The target is a BrnT family toxin from Betaproteobacteria. Its binding site is a stretch of β-sheet, together with adjoining loops, a few helical residues and the C-terminal tail.

Target sequence: MSSLFDFGWDEHKARTNLSKHGVSFQLATSVFRDSLSMTIFDDKHSEHETRWVTLGRAENGQLLVVVHTTEEISATELHIRIISARRADRDEARNYEEVPR

Starting sequence of the 68-residue minibinder: NEESEISPEAEELLRRARELMREDDRPTAELVQLIRQLFEIGEPAALAELHRLKQEWAKAGGNAFEFQ

A model of the two together, with the target as the first chain:
């Protein structure tokens, strides 16, 4: 699992995101280890590069919404650039919890 | 041969997951279980393929939810 993803981000964005949302990008990377995570296509921001939104549970138990890109490096390695991360709101949490198990 | 291989077990799970994603724009209990099994197997090539399938599904409107 850990060798599948290579994470990166803009450090200024990471600092701004932590100040604004209280969520570190380091913590946000753990969402990608959640087998129950949900990913949607961010159509509004994908004209020049493909952007995704992933809703998933971080290692500290928080449910996060992470905006990111994904680039295929090889058959077994993906590069994920994190753009923003925040806690899920009530409706987003409901969507996550209502997925059949 | 080694890191890029997908075992027969994982191949079958991926095949079924692809079918379910094509049939429905929402996750079902079966799909969730298939994904969990793929994570338990832990083959990097299979998980990369699963990621690709999930992105294709999302672009087609699957697993949609509203966010701001």
């Amino acid at each position: 699992m850990s060798s599948l993803f290579d994470f990166g981000w803009d450090e200024h964005k990471a600092r701004t995101n932590l100040s604004k949302h209280g969520v570190s990008f380091q913590l946000a990377t753990s969402v990608f280890r959640d087998s129950l995570s949900m990913t949607i296509f961010d159509d509004k921001h994908s004209e020049h590069e493909t952007r995704w939104v992933t809703l998933g549970r971080a290692e500290n138990g928080q449910l996060l919404v992470v905006v990111h890109t994904t680039e295929e490096i090889s058959a077994t390695e993906l590069h994920i650039r994190i753009i923003s991360a925040r806690r899920a709101d009530r409706d987003e949490a409901r969507n996550y919890e209502e997925v059949p198990r | 041969n080694e890191e890029s291989e997908i075992s027969p077990e994982a191949e079958e799970l991926l095949r079924r997951a692809r079918e379910l994603m094509r049939e429905d724009d929402r996750p079902t209990a079966e799909l969730v279980q298939l994904i969990r099994q793929l994570f338990e197997i832990g083959e990097p090539a299979a998980l990369a393929e699963l990621h690709r399938l999930k992105q294709e599904w999302a672009k087609a409107g699957g697993n949609a939810f509203e966010f701001q």

All structures and binding outcomes described here are computed predictions, not measurements.

Initially, binder helix 2 lies against the target loop around Ser35, helix 3 crosses the sheet near target Trp52, Thr70 and Leu78, and the binder's C-terminal loop covers target Met38 and Ile40. Each mutant is made from, and compared with, the parent sequence, meaning the best design so far.

In A29Q + K59I, binder Ala29 in helix 2 starts out grazing target Pro100 and Arg101, while Lys59 in helix 3 rests on target Phe41 and Trp52. Predicted binding is about the same, and the parent sequence stays. Gln29 hydrogen-bonds to the backbone of target Arg101, and Ile59 keeps both aromatic partners, suggesting that these rings need hydrocarbon contact more than a charge.

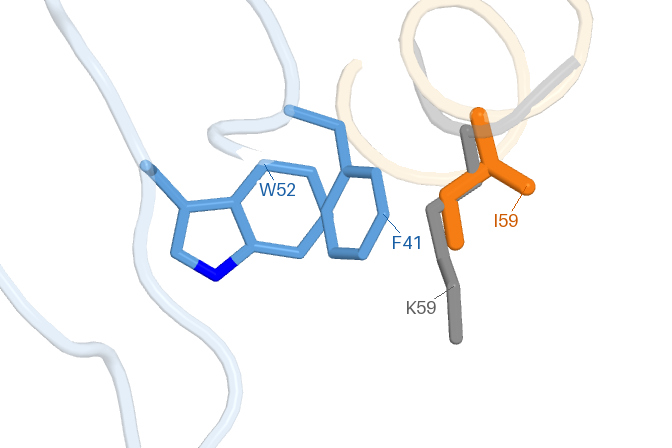
K59I beside target Phe41 and Trp52, with the old side chain in gray, the new one in orange and target residues in blue. In every panel, a dashed line is a polar contact in that particular model; the text counts only contacts that most of the models share.

I35H + Q68L replaces binder Ile35, which lies against target Ser35, and the terminal Gln68, which skims target Arg86 and Glu92. Computed binding goes down sharply. Leu68 reaches target Ile40, but His35 hardly meets target Ser35. A polar ring may fit poorly where isoleucine sat, although either substitution could be responsible.

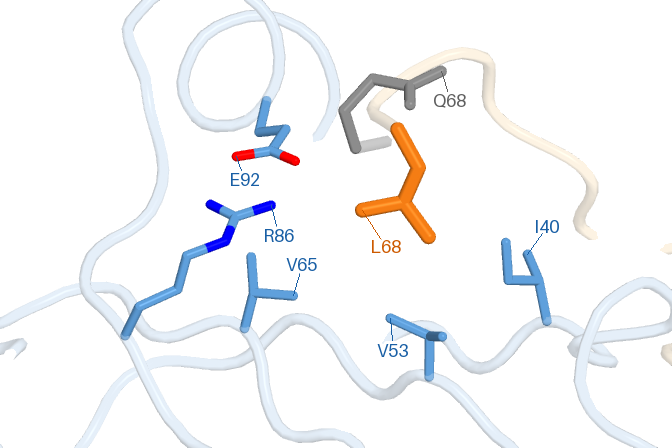
Q68L with target Ile40, Val53, Val65, Arg86 and Glu92.

A64T alters a binder loop alanine in marginal contact with target Ile40. The predicted stability of the complex is essentially unchanged. Thr64 only brushes target Met38 and Ile40, so the position seems peripheral, even though neighboring binder Phe65 gains contact with target Val53 and Glu92.

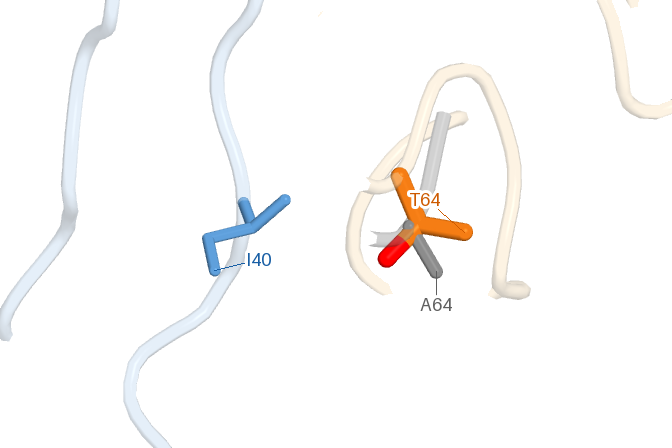
A64T beside target Ile40.

A45V + A58V enlarges two alanines in binder helix 3: Ala45, just within reach of target Ala75 and Thr76, and Ala58, which sits on target Ile40. The pair is predicted to destabilize the complex greatly. Val45 meets target Thr76, and Val58 touches target Thr39, Ile40, Phe41 and Trp52. These added contacts do not explain the loss; crowding at position 58 or valine's low helix propensity might.

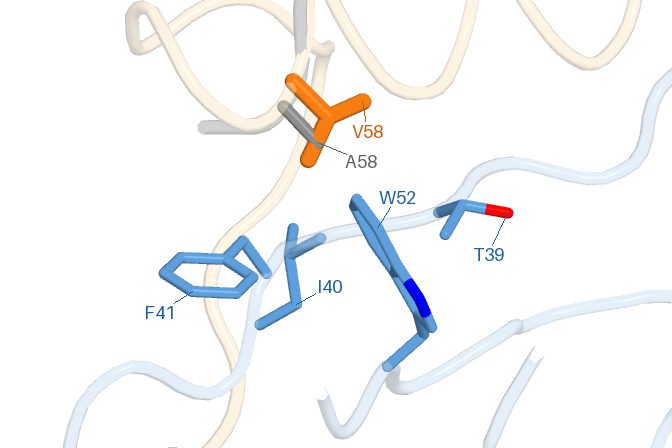
A58V among target Thr39, Ile40, Phe41 and Trp52.

A48V changes another helix 3 alanine, one that lightly touches target Leu4, Ala75 and Thr76. Computed binding goes up, and this mutant becomes the parent sequence. Val48 nestles against target Glu72, Ala75, Thr76, Glu77 and Leu78, while binder Leu47 gains contact with target Leu4. The added methyl groups probably fill a hollow that alanine leaves open, burying more nonpolar surface.

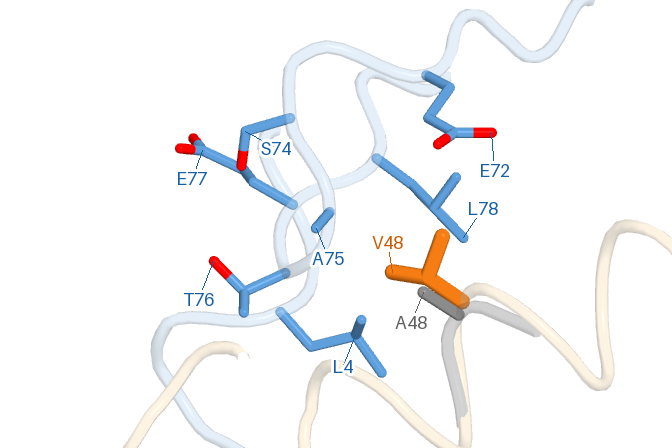
A48V with target Leu4, Glu72 and Ser74 through Leu78.

A29P + V32R acts on binder helix 2, where Ala29 now rests on target Pro100 and Val32 grazes target Leu36, Val99 and Pro100. Predicted binding is weaker. Arg32 lies against target Leu36, and binder Arg36 is no longer near the like charge of target Arg101, but Pro29 has no consistent partner. Lost contact with the target's tail, or proline's constraint on the backbone, may outweigh those gains.

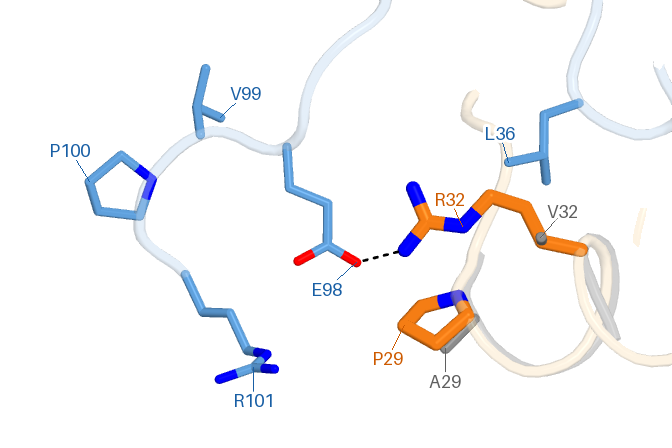
A29P + V32R near target Leu36 and Glu98 through Arg101.

In E3P + K59R, binder Glu3 is a loop residue that scarcely reaches target Thr76, and Lys59 lies on target Phe41 and Trp52. Computed binding holds roughly level. Pro3 remains marginal and Arg59 keeps both rings, again suggesting tolerance at position 59. Elsewhere, binder His51 gains target Phe5, while binder Gln55 loses its hydrogen bond to target Thr70.

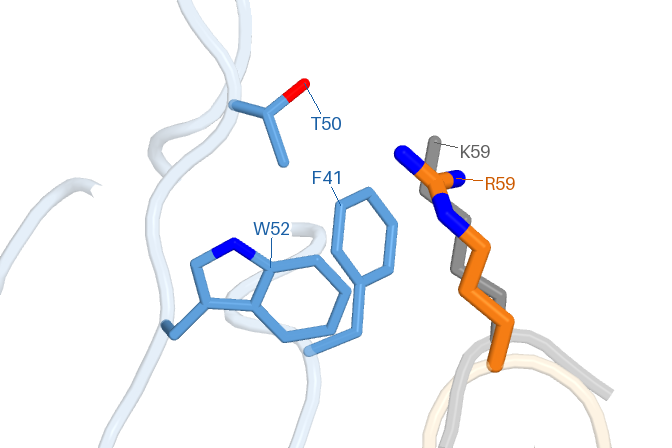
K59R with target Phe41, Thr50 and Trp52.

F39M + A58R replaces binder Phe39, which covers target Arg33, Asp34 and Ser35, and Ala58, on target Ile40. Predicted binding is far weaker. The binder shifts, leaving Met39 on target Ser35 alone and Arg58 on target Phe41, while binder Pro27, Ile35 and Lys54 lose their earlier contacts. Removing the broad ring and inserting a long side chain near the sheet could each displace the helices.

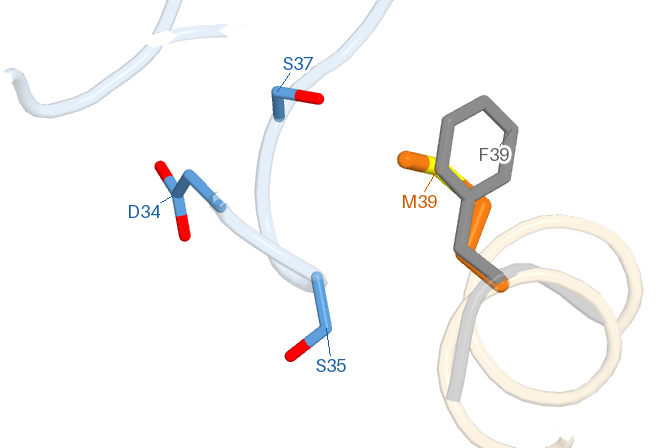
F39M near target Asp34, Ser35 and Ser37, with the old binder superimposed on the new pose.

L47K + Q68N changes binder Leu47, which touches target Leu4, and Gln68, whose backbone now hydrogen-bonds to target Glu92. Computed binding drops steeply. The binder cannot be placed reliably, so its new contacts are unknown. Putting a charge into a hydrophobic contact is a plausible cause, but Q68N may contribute.

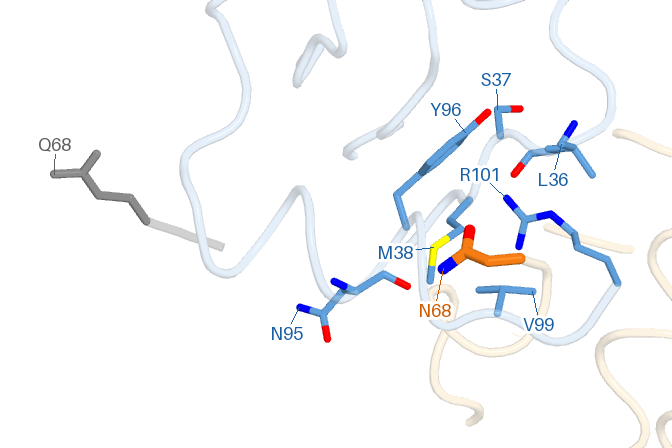
Q68N overlaid on the earlier design's pose, with target residues including Met38, Asn95, Tyr96 and Val99.

In Q55L + F67K, binder Gln55 initially touches target Trp52 and hydrogen-bonds to target Thr70, while Phe67 contacts target Ile40, Val53 and Glu92. There is little change in predicted binding. Leu55 lies against both former partners, binder His51 takes up a hydrogen bond to target Thr70, and Lys67 makes no lasting contact. Binder Phe65 may cover the hydrophobic patch well enough alone, or the substitutions may offset each other.

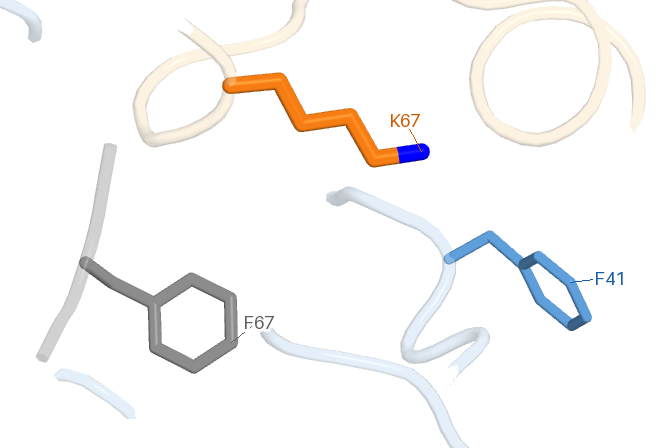
F67K and target Phe41, with the old binder superimposed on the new pose.

V32T + F65H exchanges binder Val32, loosely adjacent to target Leu36, Val99 and Pro100, and Phe65, which sits on target Met38, Ile40, Leu55 and Asn95. The pair is predicted to stabilize the complex, and both substitutions join A48V in the parent sequence. Thr32, similar to valine in shape but bearing a hydroxyl, hydrogen-bonds to the backbone of target Pro100. His65 has no persistent contact, while binder Ala29, His51 and Gln55 gain packing against target Arg101, Phe5 and Thr70, respectively. Anchoring the target's tail may help, as may rearranging the binder's loop; the effects cannot be separated.

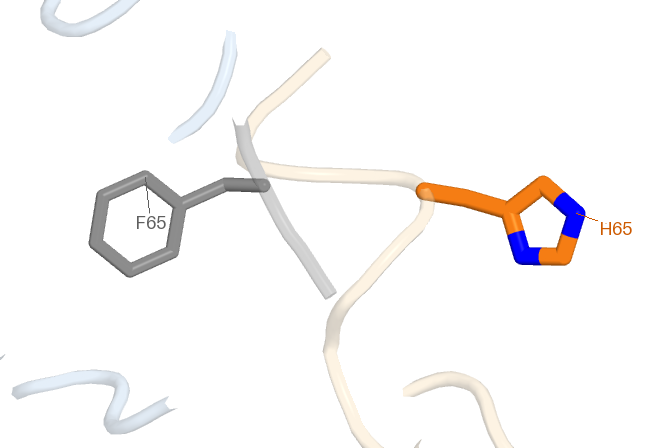
F65H, with the old binder superimposed on the new pose and no target residue near enough to draw.

Q33Y + R36K involves binder Gln33, hydrogen-bonded to the backbone of target Arg101, and Arg36, which skims target Ser35. Computed binding hardly moves. Tyr33 finds no regular partner and Lys36 stays marginal, so the bond to the target's probably mobile terminal residue appears dispensable.

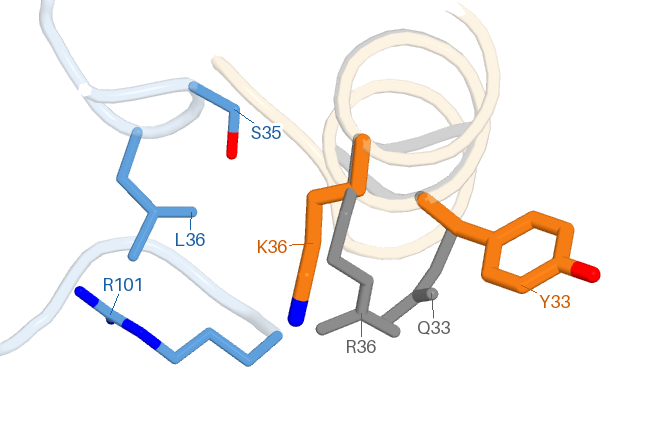
Q33Y + R36K with target Ser35, Leu36 and Arg101.

P27R + I35A replaces binder Pro27, a loop residue on target Val99, and Ile35, on target Ser35. A large destabilization of the complex is predicted. Arg27 hydrogen-bonds to the backbone of target Leu36 and Ser37 and touches target Met38 and Val99, but Ala35 nearly loses target Ser35. Together with the I35H mutant, this suggests that isoleucine's nonpolar bulk matters, though losing proline's rigidity could also be costly.

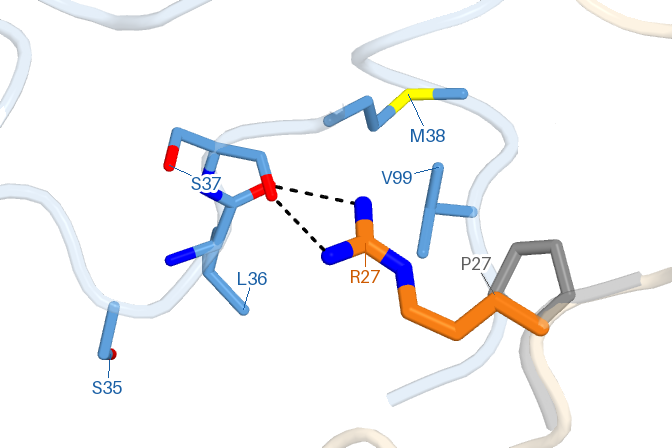
P27R with target Ser35 through Met38 and Val99.

In A58M + K59Y, binder Ala58 starts against target Ile40 and Trp52, and Lys59 against target Phe41 and Trp52. Predicted binding is much weaker. Met58 touches only target Thr39 and Tyr59 only target Phe41. Binder Lys54 loses its hydrogen bond to target Ser37, and binder Asn63 leaves target Met38. Valine, arginine and methionine at position 58 all accompany large losses, suggesting room for only a small side chain, although none is tested alone.

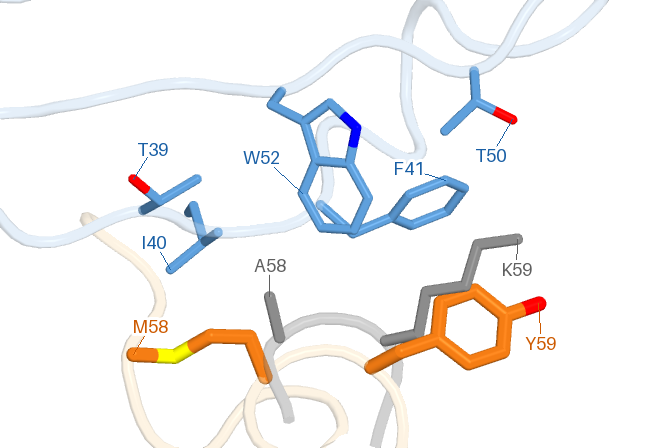
A58M + K59Y with target Thr39, Ile40, Phe41, Thr50 and Trp52.

K54R + Q55L changes binder Lys54, hydrogen-bonded to the backbone of target Ser37, and Gln55, which contacts target Trp52 and hydrogen-bonds to target Thr70. The complex is predicted to be about as stable as before. Arg54 keeps the backbone bond and also engages the serine side chain, while Leu55 touches both former partners. Packing may therefore be enough at position 55.

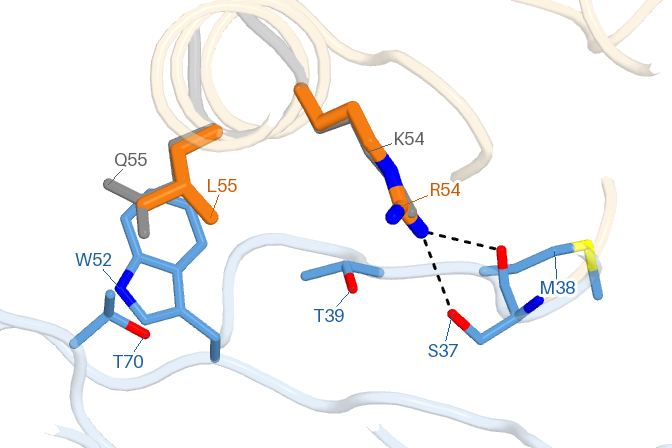
K54R + Q55L with target Ser37, Met38, Thr39, Trp52 and Thr70.

T32V + Q55K reverts binder Thr32, bonded to the backbone of target Pro100, and replaces Gln55, on target Trp52 and Thr70. Computed binding goes down. Val32 only grazes the target's tail, Lys55 keeps target Trp52 but loses Thr70, and binder Phe39 leaves target Asp34. This fits a useful role for the threonine hydroxyl, but a charge at position 55 could also explain the decline.

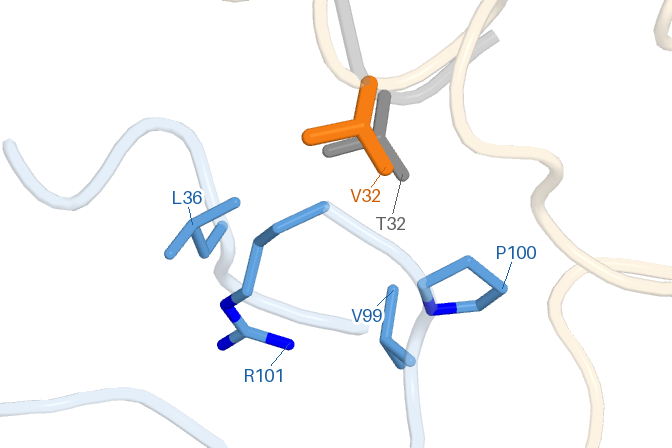
T32V near target Leu36, Val99, Pro100 and Arg101.

F39Y + V48L enlarges binder Phe39, on target Arg33 through Ser35, and Val48, on target Glu72 and Ala75 through Leu78. Predicted binding remains similar. Tyr39 retains the ring's contacts, reaches target Met1 and hydrogen-bonds to the backbone of target Phe32. Leu48 trades target Glu72 for Leu4. Both sites seem to accept related side chains, though binder His51 and Gln55 lose some packing.

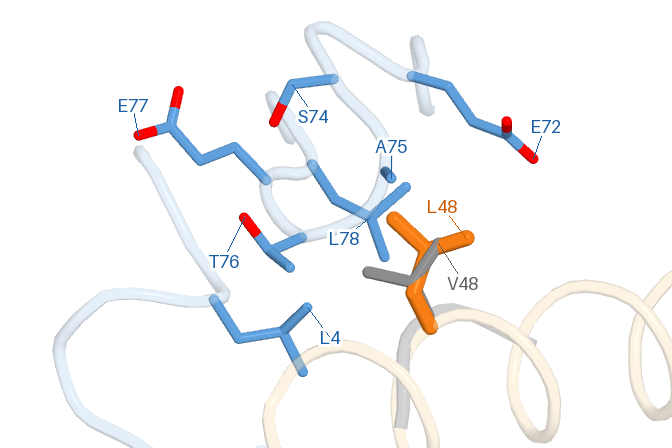
V48L with target Leu4, Glu72 and Ser74 through Leu78.

F67M replaces binder Phe67, which now covers target Met38, Ile40, Val53 and Leu55, much of the patch once occupied by binder Phe65. Computed binding is practically unchanged. Met67 reaches the same residues, suggesting that this hydrophobic surface has no particular need for an aromatic ring.

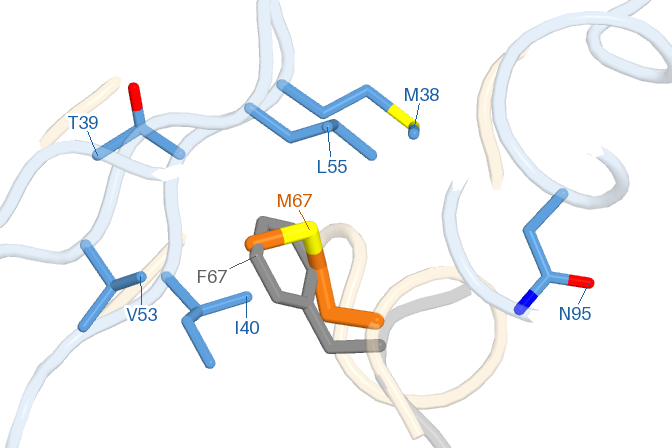
F67M with target Met38, Thr39, Ile40, Val53, Leu55 and Asn95.

A45N alters binder Ala45, at the fringe of target Ala75 and Thr76. The substitution is predicted to be about neutral. Asn45 touches them just as lightly, as expected at an exposed rim.

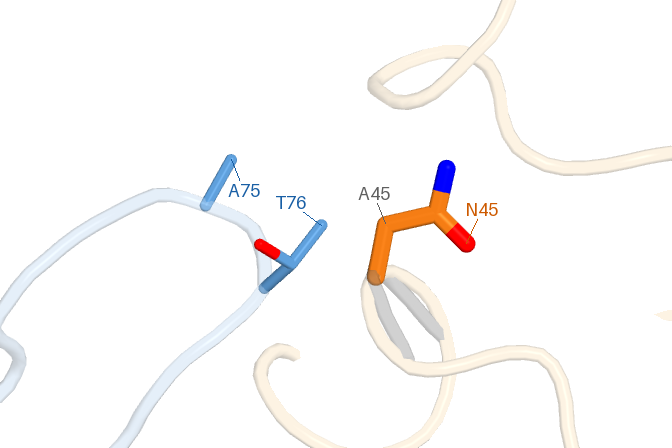
A45N beside target Ala75 and Thr76.

The best design overall carries V32T + A48V + F65H. Its interface is modelled with confidence, and its predicted binding is far stronger than that of the starting design.

Final sequence: NEESEISPEAEELLRRARELMREDDRPTAELTQLIRQLFEIGEPAALVELHRLKQEWAKAGGNAHEFQ

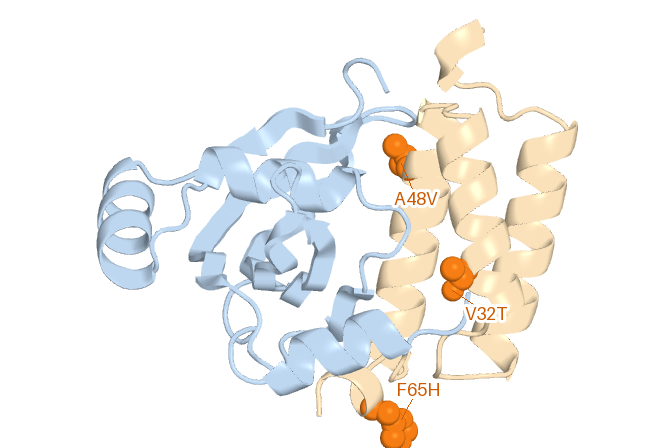
The final complex, with the target in pale blue, the binder in pale orange and side chains that differ from the start as orange spheres.

Against this target, the predictions favor a helix 3 that closely follows the shape of the sheet. The clearest preference is for a medium-sized aliphatic residue at binder position 48, against target Ala75 through Leu78. Evidence from paired substitutions is less certain, but favors alanine at 58, leucine at 47 beside target Leu4, and uncharged glutamine or leucine at 55. Lysine or arginine at 54 can reach the backbone of target Ser37. In binder helix 2, the predictions favor isoleucine at 35 and an aromatic ring at 39 over the target's Ser35 loop, with threonine at 32 bonding to the target's tail. The binder's C-terminal loop is more forgiving: with histidine at 65, phenylalanine or methionine at 67 covers the hydrophobic patch around target Ile40.

The changes to avoid, by these predictions, are bulk at binder position 58, lysine at 47 or 55, and loss of the large side chains at 35 and 39. Replacing binder Pro27 or Gln68, or introducing A29P + V32R, also warrants caution. Extra contacts or hydrogen bonds at the rim often leave computed binding unchanged, and appear less useful than filling a hollow without displacing the helices.